# Designing a minibinder against a bacterial thioesterase

How does a small protein grip a site where greasy side chains, charges of both signs and strand backbone lie side by side? That is the chemical problem this bacterial thioesterase poses. Every structure and outcome here comes from comparing computed models, not from measurement.

Target: MARIQLELPNQFIWSVDLDVRIYDVNFADHLAHDRVISLLHEARARFFLEHNYNELNVEGLGIIMTDIAVVYKAEAFFRDKVRVEITAGDFNPKGCDIFYRMTHADGPANGRVICEAKTGIVFMDYTTRKLGALPNGFRKIFP

Starting binder: GSIDELFEAVLKAADSGESIEVSAADAPAIIRRHRARVLGNDDLDDDVVGVVIVVNQFPDDDDTPVVRAYLADAFRR

Predicted complex (target, then binder):
């Protein structure tokens, strides 16, 4: 059986700790796969805010997510603390990939990878609805 | 090719607000095909802009990898 591997960078430049809440779990008490995506979005939103951006305004352009891939590696449960690491790479003239790694942040599973993910993004001028150039300041955040 | 036919089925399903399962082996090609489509179109004025592909692959459960493609309508925010 073929396994999918995401090609993640060796270095992540930012992280945040989040809690798995009661709203994030299914009736079997584990973190639901669609809620993992929501937690990744929360982390991304906080990352942008940390740099005085938001998803509608990165140096005058908004981001559009074109695709997402999530590879689930382990489960998490209600009240677990998780850490989401973020970086970007695979830059092109109009966008990039954002990479994510979610790990357990405490307890006996500390450091165990829960999921790895990648979102493709492009930058768009919302007034013209045309793709814009990758903003220079955004690009400089990453190696 | 068969990837092109599968991609068209993904777009058709997404246009109806539905998803389609694709194999784990096909998912990277579907993502690449979609990204090429988006980057090749400077005017994002189409009915379908984004495809969300989720790969569910637990290390201890090789028999249940699930890939689902969802449409994200980037122009309706």
């Amino acid at each position: 059986m073929a396994r999918i591997q995401l090609e993640l960078p060796n270095q992540f430049i930012w992280s945040v700790d989040l809690d798995v809440r009661i709203y994030d779990v299914n009736f079997a008490d584990h973190l639901a796969h669609d809620r993992v995506i929501s937690l990744l979005h929360e982390a991304r939103a906080r990352f942008f805010l940390e740099h005085n951006y938001n998803e509608l305004n990165v140096e005058g352009l908004g981001i559009i997510m074109t695709d997402i891939a999530v590879v689930y590696k382990a489960e998490a449960f209600f009240r677990d603390k998780v850490r989401v690491e973020i970086t970007a790479g695979d830059f092109n003239p109009k966008g990039c990939d954002i990479f994510y790694r979610m790990t357990h942040a405490d307890g006996p599973a500390n450091g165990r990878v829960i999921c790895e993910a990648k979102t493709g993004i492009v930058f768009m001028d919302y007034t013209t609805r045309k793709l814009g150039a990758l903003p220079n300041g955004f690009r400089k955040i990453f190696p | 090719g068969s990837i092109d036919e599968l991609f068209e089925a993904v777009l058709k399903a997404a246009d109806s607000g539905e998803s389609i399962e694709v194999s784990a082996a096909d998912a990277p090609a579907i993502i690449r095909r979609h990204r090429a489509r988006v980057l090749g179109n400077d005017d994002l004025d189409d009915d379908v802009v984004g495809v969300v592909i989720v790969v569910n692959q637990f290390p201890d459960d090789d028999d249940t990898p699930v890939v689902r493609a969802y449409l994200a309508d980037a122009f309706r925010r």

Each step mutates the current lead, initially the starting binder.

## Step 1: p.Val55Ala

Does binding drop with p.Val55Ala?

Prediction: No, it holds steady. Val55, on the binder's strand, packs against target Ile4 and pairs its backbone with target Val70. Alanine gives up the packing but bonds to the backbone of both Val70 and Tyr72, which may compensate. The lead is unchanged.

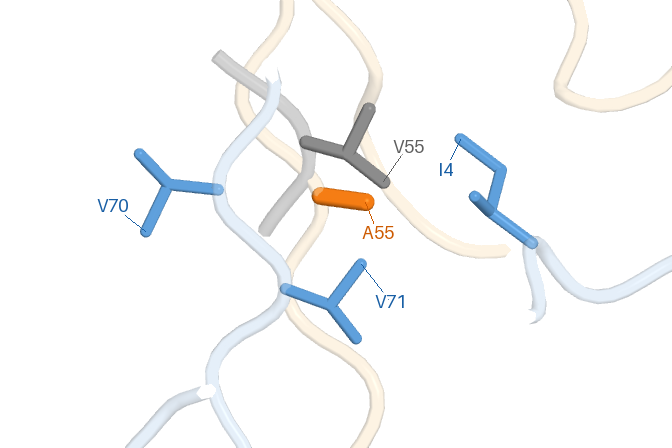
p.Val55Ala near target Ile4, Val70 and Val71, with the old side chain gray, the new one orange and target residues blue. Each close-up shows one of several predicted models, with close polar atoms joined by dashes; the text goes by what most predictions agree on, which may be fewer bonds.

## Step 2: p.Val54Ala

Does p.Val54Ala tend to improve or spoil binding?

Prediction: It seems to do neither. This strand valine rests on target Tyr72, whereas alanine only grazes Val70 and Tyr72. That packing appears dispensable, and the starting binder remains the lead.

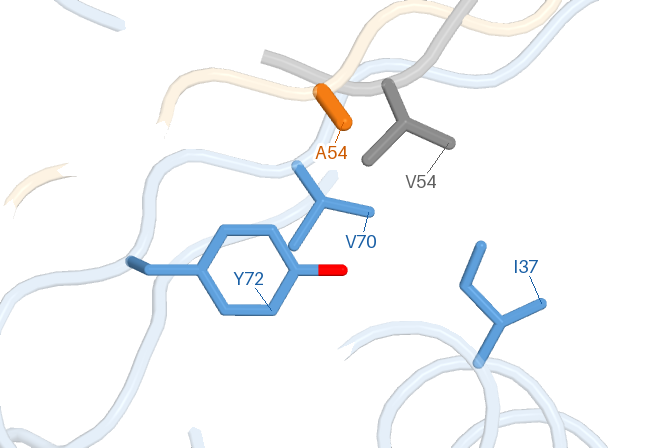
p.Val54Ala near target Ile37, Val70 and Tyr72.

## Step 3: p.Asn56Glu

Suppose p.Asn56Glu is introduced. What happens to binding?

Prediction: It likely improves greatly. Asn56, on the strand, lies against target His33. The longer glutamate instead packs on target Tyr72 and hydrogen-bonds to it, plausibly anchoring the strand. The pairing shifts too, with binder Val51 losing its backbone bond to target Thr66, while binder Asp42 loses its salt bridge to target Lys94. This variant becomes the current lead.

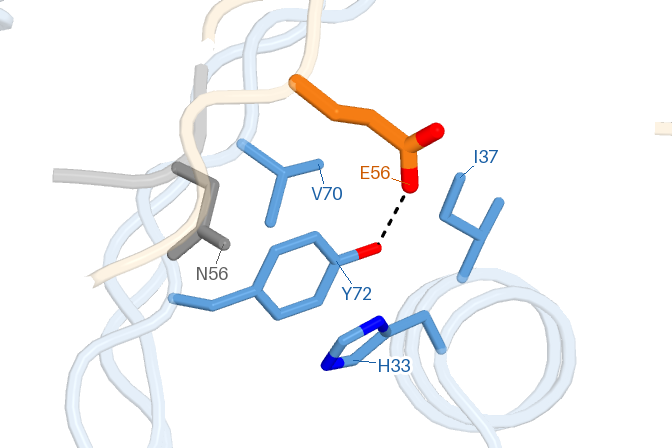
p.Asn56Glu near target His33, Val70 and Tyr72, with the old binder laid onto the new pose.

## Step 4: p.Val55Tyr and p.Gln57Trp

Do p.Val55Tyr and p.Gln57Trp together sacrifice binding strength?

Prediction: Yes, severely. In the current lead, these strand residues make backbone bonds to target Ile68, Val70 and Tyr72, and Gln57 also contacts target Arg3, Ile4 and Val71. Tyrosine packs on target His33, Val70 and Tyr72, tryptophan merely brushes Tyr72, and the backbone bonds disappear. The bulky rings probably disrupt strand pairing, though their separate effects are unknown.

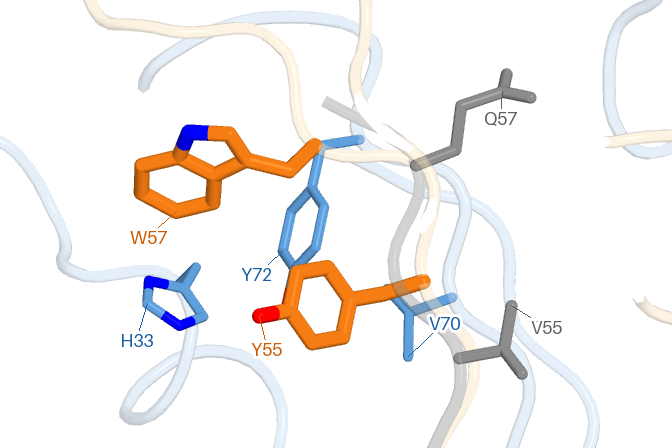
p.Val55Tyr and p.Gln57Trp near target His33, Val70 and Tyr72, with the old binder laid onto the new pose.

## Step 5: p.Val54Ser and p.Asp62Glu

Where does the variant with p.Val54Ser and p.Asp62Glu land relative to the current lead?

Prediction: Above it. Serine surrenders most of Val54's packing on target Ile68, and loop position 62 has no lasting target contact with either acid. Elsewhere, binder Phe58 gains a backbone hydrogen bond to target Arg3, and binder Pro65 settles on target Ile4. Better seating may explain the gain, but neither mutation can be credited alone. Both carry forward in the new lead.

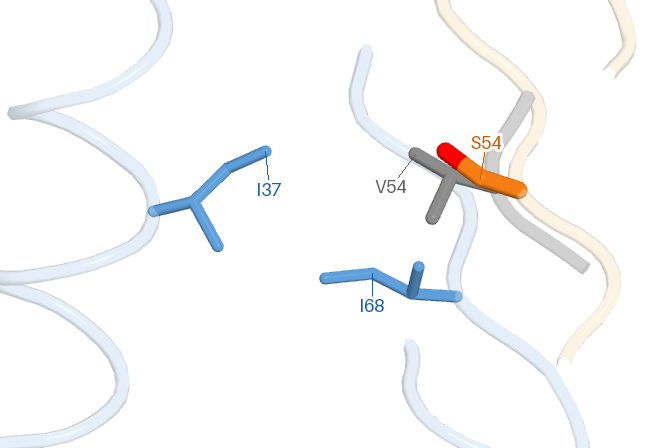
p.Val54Ser near target Ile37 and Ile68.

## Step 6: p.Arg76Gln

Should I prioritize p.Arg76Gln when choosing binders to make?

Prediction: No, binding falls. Glutamine removes a positive charge near target Arg129 from the binder's tail and packs on target Met65. That looks favorable, so the local contacts do not explain the decline. Farther away, binder Ala27 loses contact with target Ile4.

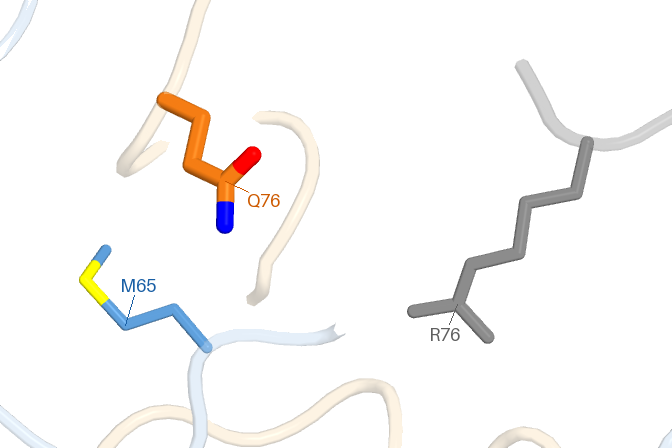
p.Arg76Gln near target Met65, with the old binder laid onto the new pose.

## Step 7: p.Pro65Lys

Judge p.Pro65Lys: does binding drop?

Prediction: Yes, it drops. The loop proline packs on target Ile4, while lysine finds no stable partner. A rigid, nonpolar ring probably suits this greasy spot better than a flexible, charged chain.

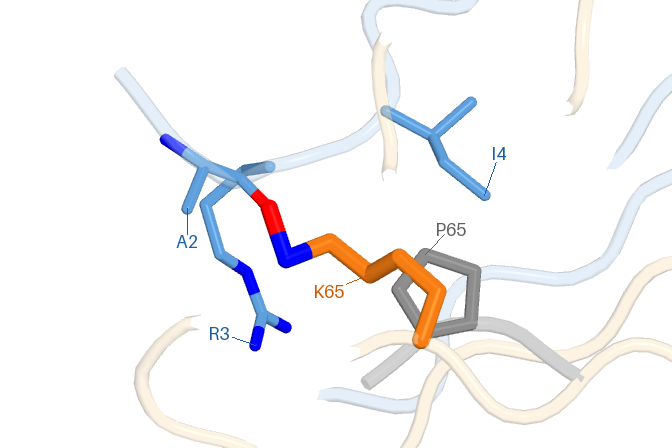
p.Pro65Lys near target Ala2, Arg3 and Ile4.

## Step 8: p.Val51Glu

Would p.Val51Glu help or spoil binding?

Prediction: It tends to spoil it. Both strand residues hardly reach target Thr66, and glutamate also skims Met65, so direct contacts explain little. The effect may be indirect: binder Leu44 loses packing on target Arg129 and Lys130, and binder Phe58 loses its bond to target Arg3.

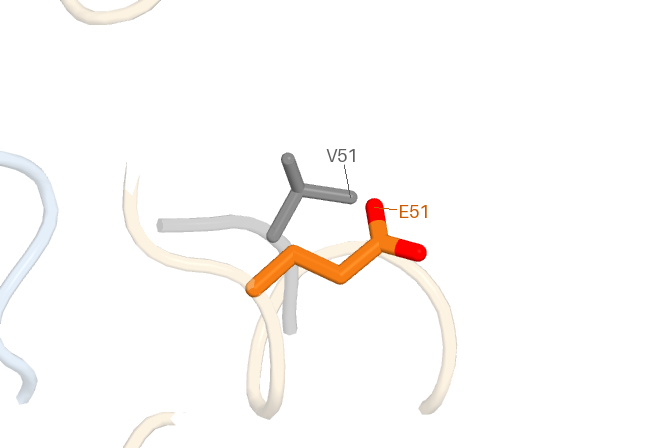
p.Val51Glu, with no target residue close enough to be drawn.

## Step 9: p.Val55Ile

What happens to binding if p.Val55Ile is introduced?

Prediction: It probably weakens. Isoleucine keeps valine's backbone bonds to target Ile68 and Val70 and its packing on Ala69, yet binder Leu44 again loses packing on target Arg129 and Lys130. Since alanine is tolerated in the starting binder, extra bulk may be the difficulty, though the contacts leave this open.

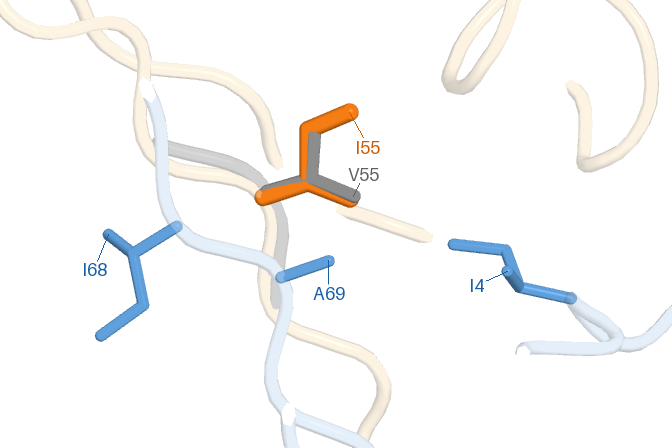
p.Val55Ile near target Ile4, Ile68 and Ala69.

## Step 10: p.Leu44Phe and p.Asp60Glu

Does pairing p.Leu44Phe with p.Asp60Glu cost binding strength?

Prediction: Yes, strength is sacrificed. Leu44, in a loop, nestles among target Met124, Arg129, Lys130 and Leu131. Phenylalanine keeps the backbone bond to Arg129 but loses Lys130 and Leu131, perhaps because a flat ring fits less snugly. Glu60 loses aspartate's faint contact with target Arg3. Either mutation could be responsible.

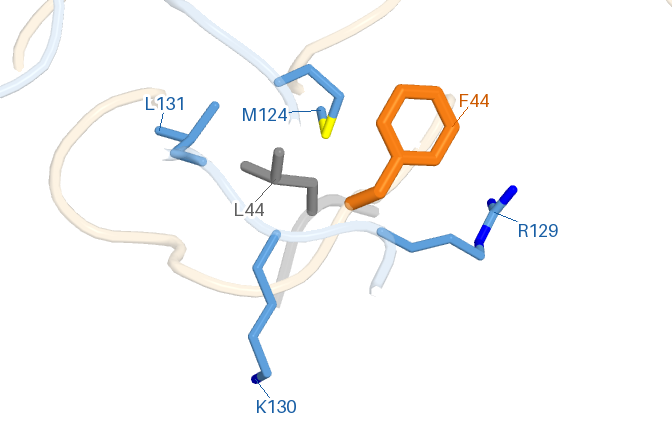
p.Leu44Phe near target Met124, Arg129, Lys130 and Leu131.

## Step 11: p.Glu56Leu

Where does p.Glu56Leu land against the current lead?

Prediction: Below it. Leucine packs on target Val70 and Tyr72 but cannot make glutamate's hydrogen bond to Tyr72. With the shorter asparagine also faring worse than glutamate, this position seems to need both reach and polarity.

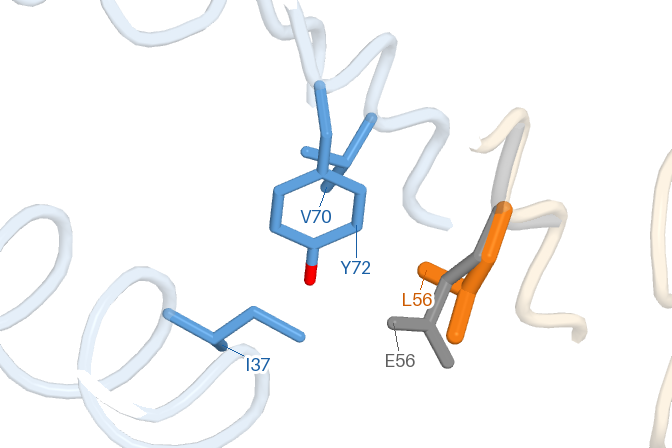
p.Glu56Leu near target Ile37, Val70 and Tyr72.

## Step 12: p.Gln57Asn

Does p.Gln57Asn deserve priority?

Prediction: No, binding falls sharply. Asparagine retains the pairing with target Val70 and Tyr72 and the packing on Val71, and bonds to the backbone of Ile4. However, packing on target Arg3 disappears, as does binder Phe58's bond to it. Glutamine's extra methylene may give the right spacing to hold the target's N-terminal segment.

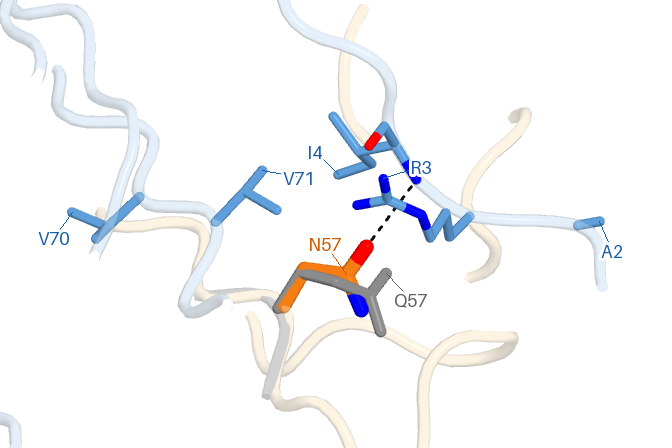
p.Gln57Asn near target Arg3, Ile4, Val70 and Val71.

## Step 13: p.Arg35Glu

Does binding decline with p.Arg35Glu?

Prediction: Yes, it declines. From a binder helix, Arg35 forms salt bridges with target Asp67 and Asp97. Glutamate puts a negative charge beside both acids, and its new bridge to target Lys118 apparently cannot offset that.

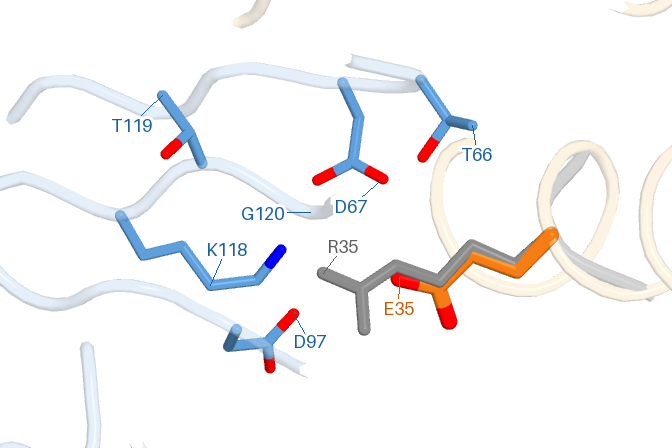
p.Arg35Glu near target Asp67, Asp97 and Lys118.

## Step 14: p.Ala24Ile and p.Asp42Thr

Do p.Ala24Ile and p.Asp42Thr together improve or spoil binding?

Prediction: They tend to spoil it badly. Both sit in loops. Isoleucine contacts target Ala2, Arg3 and Ile4 as alanine does, and threonine, like aspartate, only grazes target Lys130, now brushing Arg129 too. Nearby, binder Ala27 loses target Ile4, and binder Leu44 loses packing on Arg129 and Lys130. Crowding or lost charge could contribute, but the two cannot be separated.

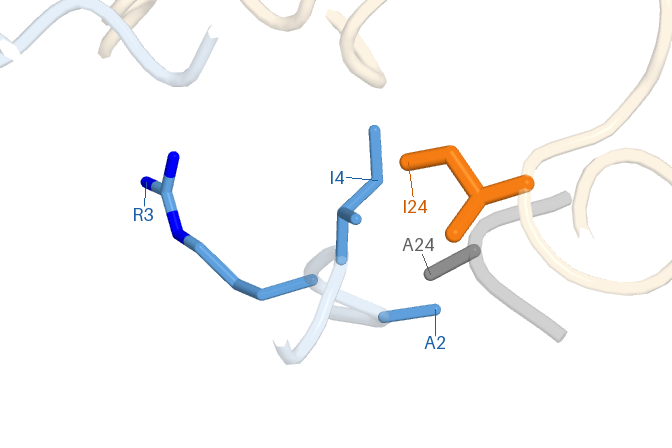
p.Ala24Ile near target Ala2, Arg3 and Ile4.

## Step 15: p.Leu39Val and p.Glu56Leu

Suppose p.Leu39Val and p.Glu56Leu are combined. How does binding respond?

Prediction: It probably weakens greatly. The shorter valine largely loses helical Leu39's packing on target Lys94, and Leu56 again lacks the hydrogen bond to target Tyr72. The decline exceeds that of p.Glu56Leu alone, suggesting that Leu39's reach matters too.

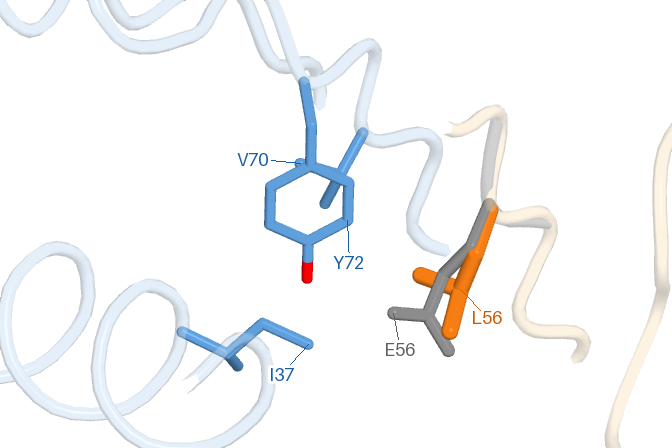
p.Glu56Leu near target Ile37, Val70 and Tyr72.

## Step 16: p.Pro28Leu and p.Gln57Arg

Is binding strength sacrificed by p.Pro28Leu with p.Gln57Arg?

Prediction: Yes, heavily. In the lead, helical Pro28 lightly touches target Ile4, while Gln57 packs on target Arg3 and Val71. The variant has no reliable modelled placement, so its contacts are unknown. Arginine might repel Arg3, but the proline replacement could also be responsible.

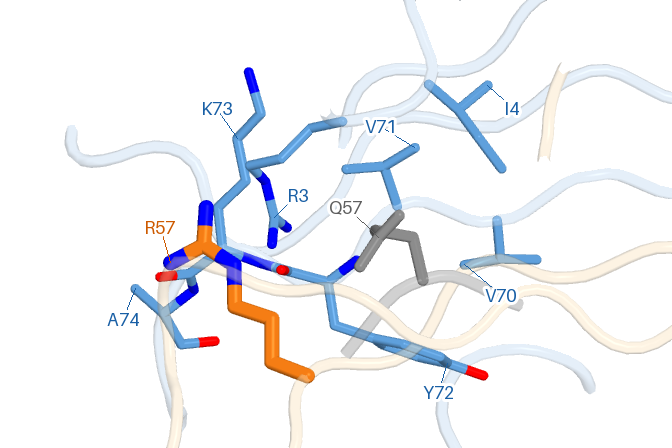
p.Gln57Arg near target Arg3, Ile4, Val71 and Tyr72, with the variant laid onto the earlier design's pose.

## Step 17: p.Val52Asp

Where does p.Val52Asp stand relative to the current lead?

Prediction: Far below it. Val52 packs on target Met65 and Asp67, whereas aspartate contacts Met65 and Thr66. A poor strand former that places charge against methionine and near another acid is a plausible liability.

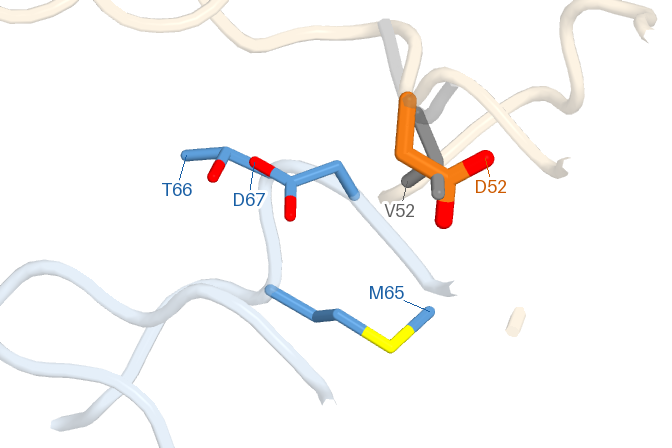
p.Val52Asp near target Met65, Thr66 and Asp67.

## What does this target want from a binder?

The best design is the lead from step 5, carrying p.Val54Ser, p.Asn56Glu and p.Asp62Glu. It is predicted to bind far better than the start, with a confidently modelled interface.

Final binder: GSIDELFEAVLKAADSGESIEVSAADAPAIIRRHRARVLGNDDLDDDVVGVVISVEQFPDDEDTPVVRAYLADAFRR

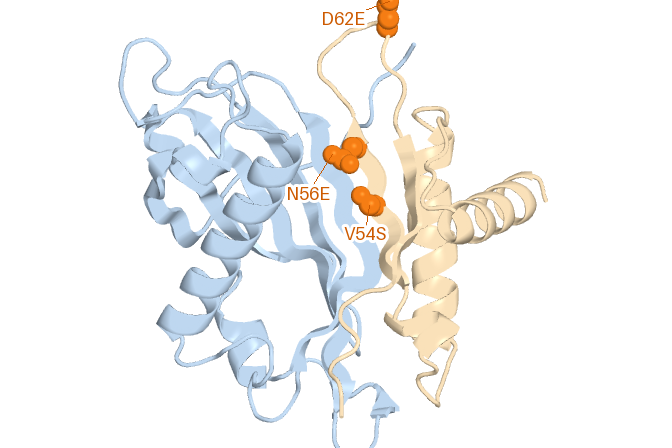
The final complex, with the target pale blue, the binder pale orange and side chains that differ from the start as orange spheres.

The predictions favor a binder strand paired with the target's backbone from Thr66 to Tyr72. Along the binder strand, they favor valine at 51 and 52, a compact side chain at 55, glutamate at 56 to hydrogen-bond with target Tyr72, and glutamine at 57 against target Arg3 and Val71. Position 54 tolerates small residues.

Around the strand, the models prefer binder Arg35 facing target Asp67 and Asp97, and binder Pro65 on target Ile4. More tentatively, they prefer binder Leu39 on target Lys94 and binder Leu44 beside target Met124 and Leu131. They disfavor acids at binder positions 35, 51 and 52, added bulk at 55, a purely greasy residue at 56, and replacing Gln57, even with the similar asparagine.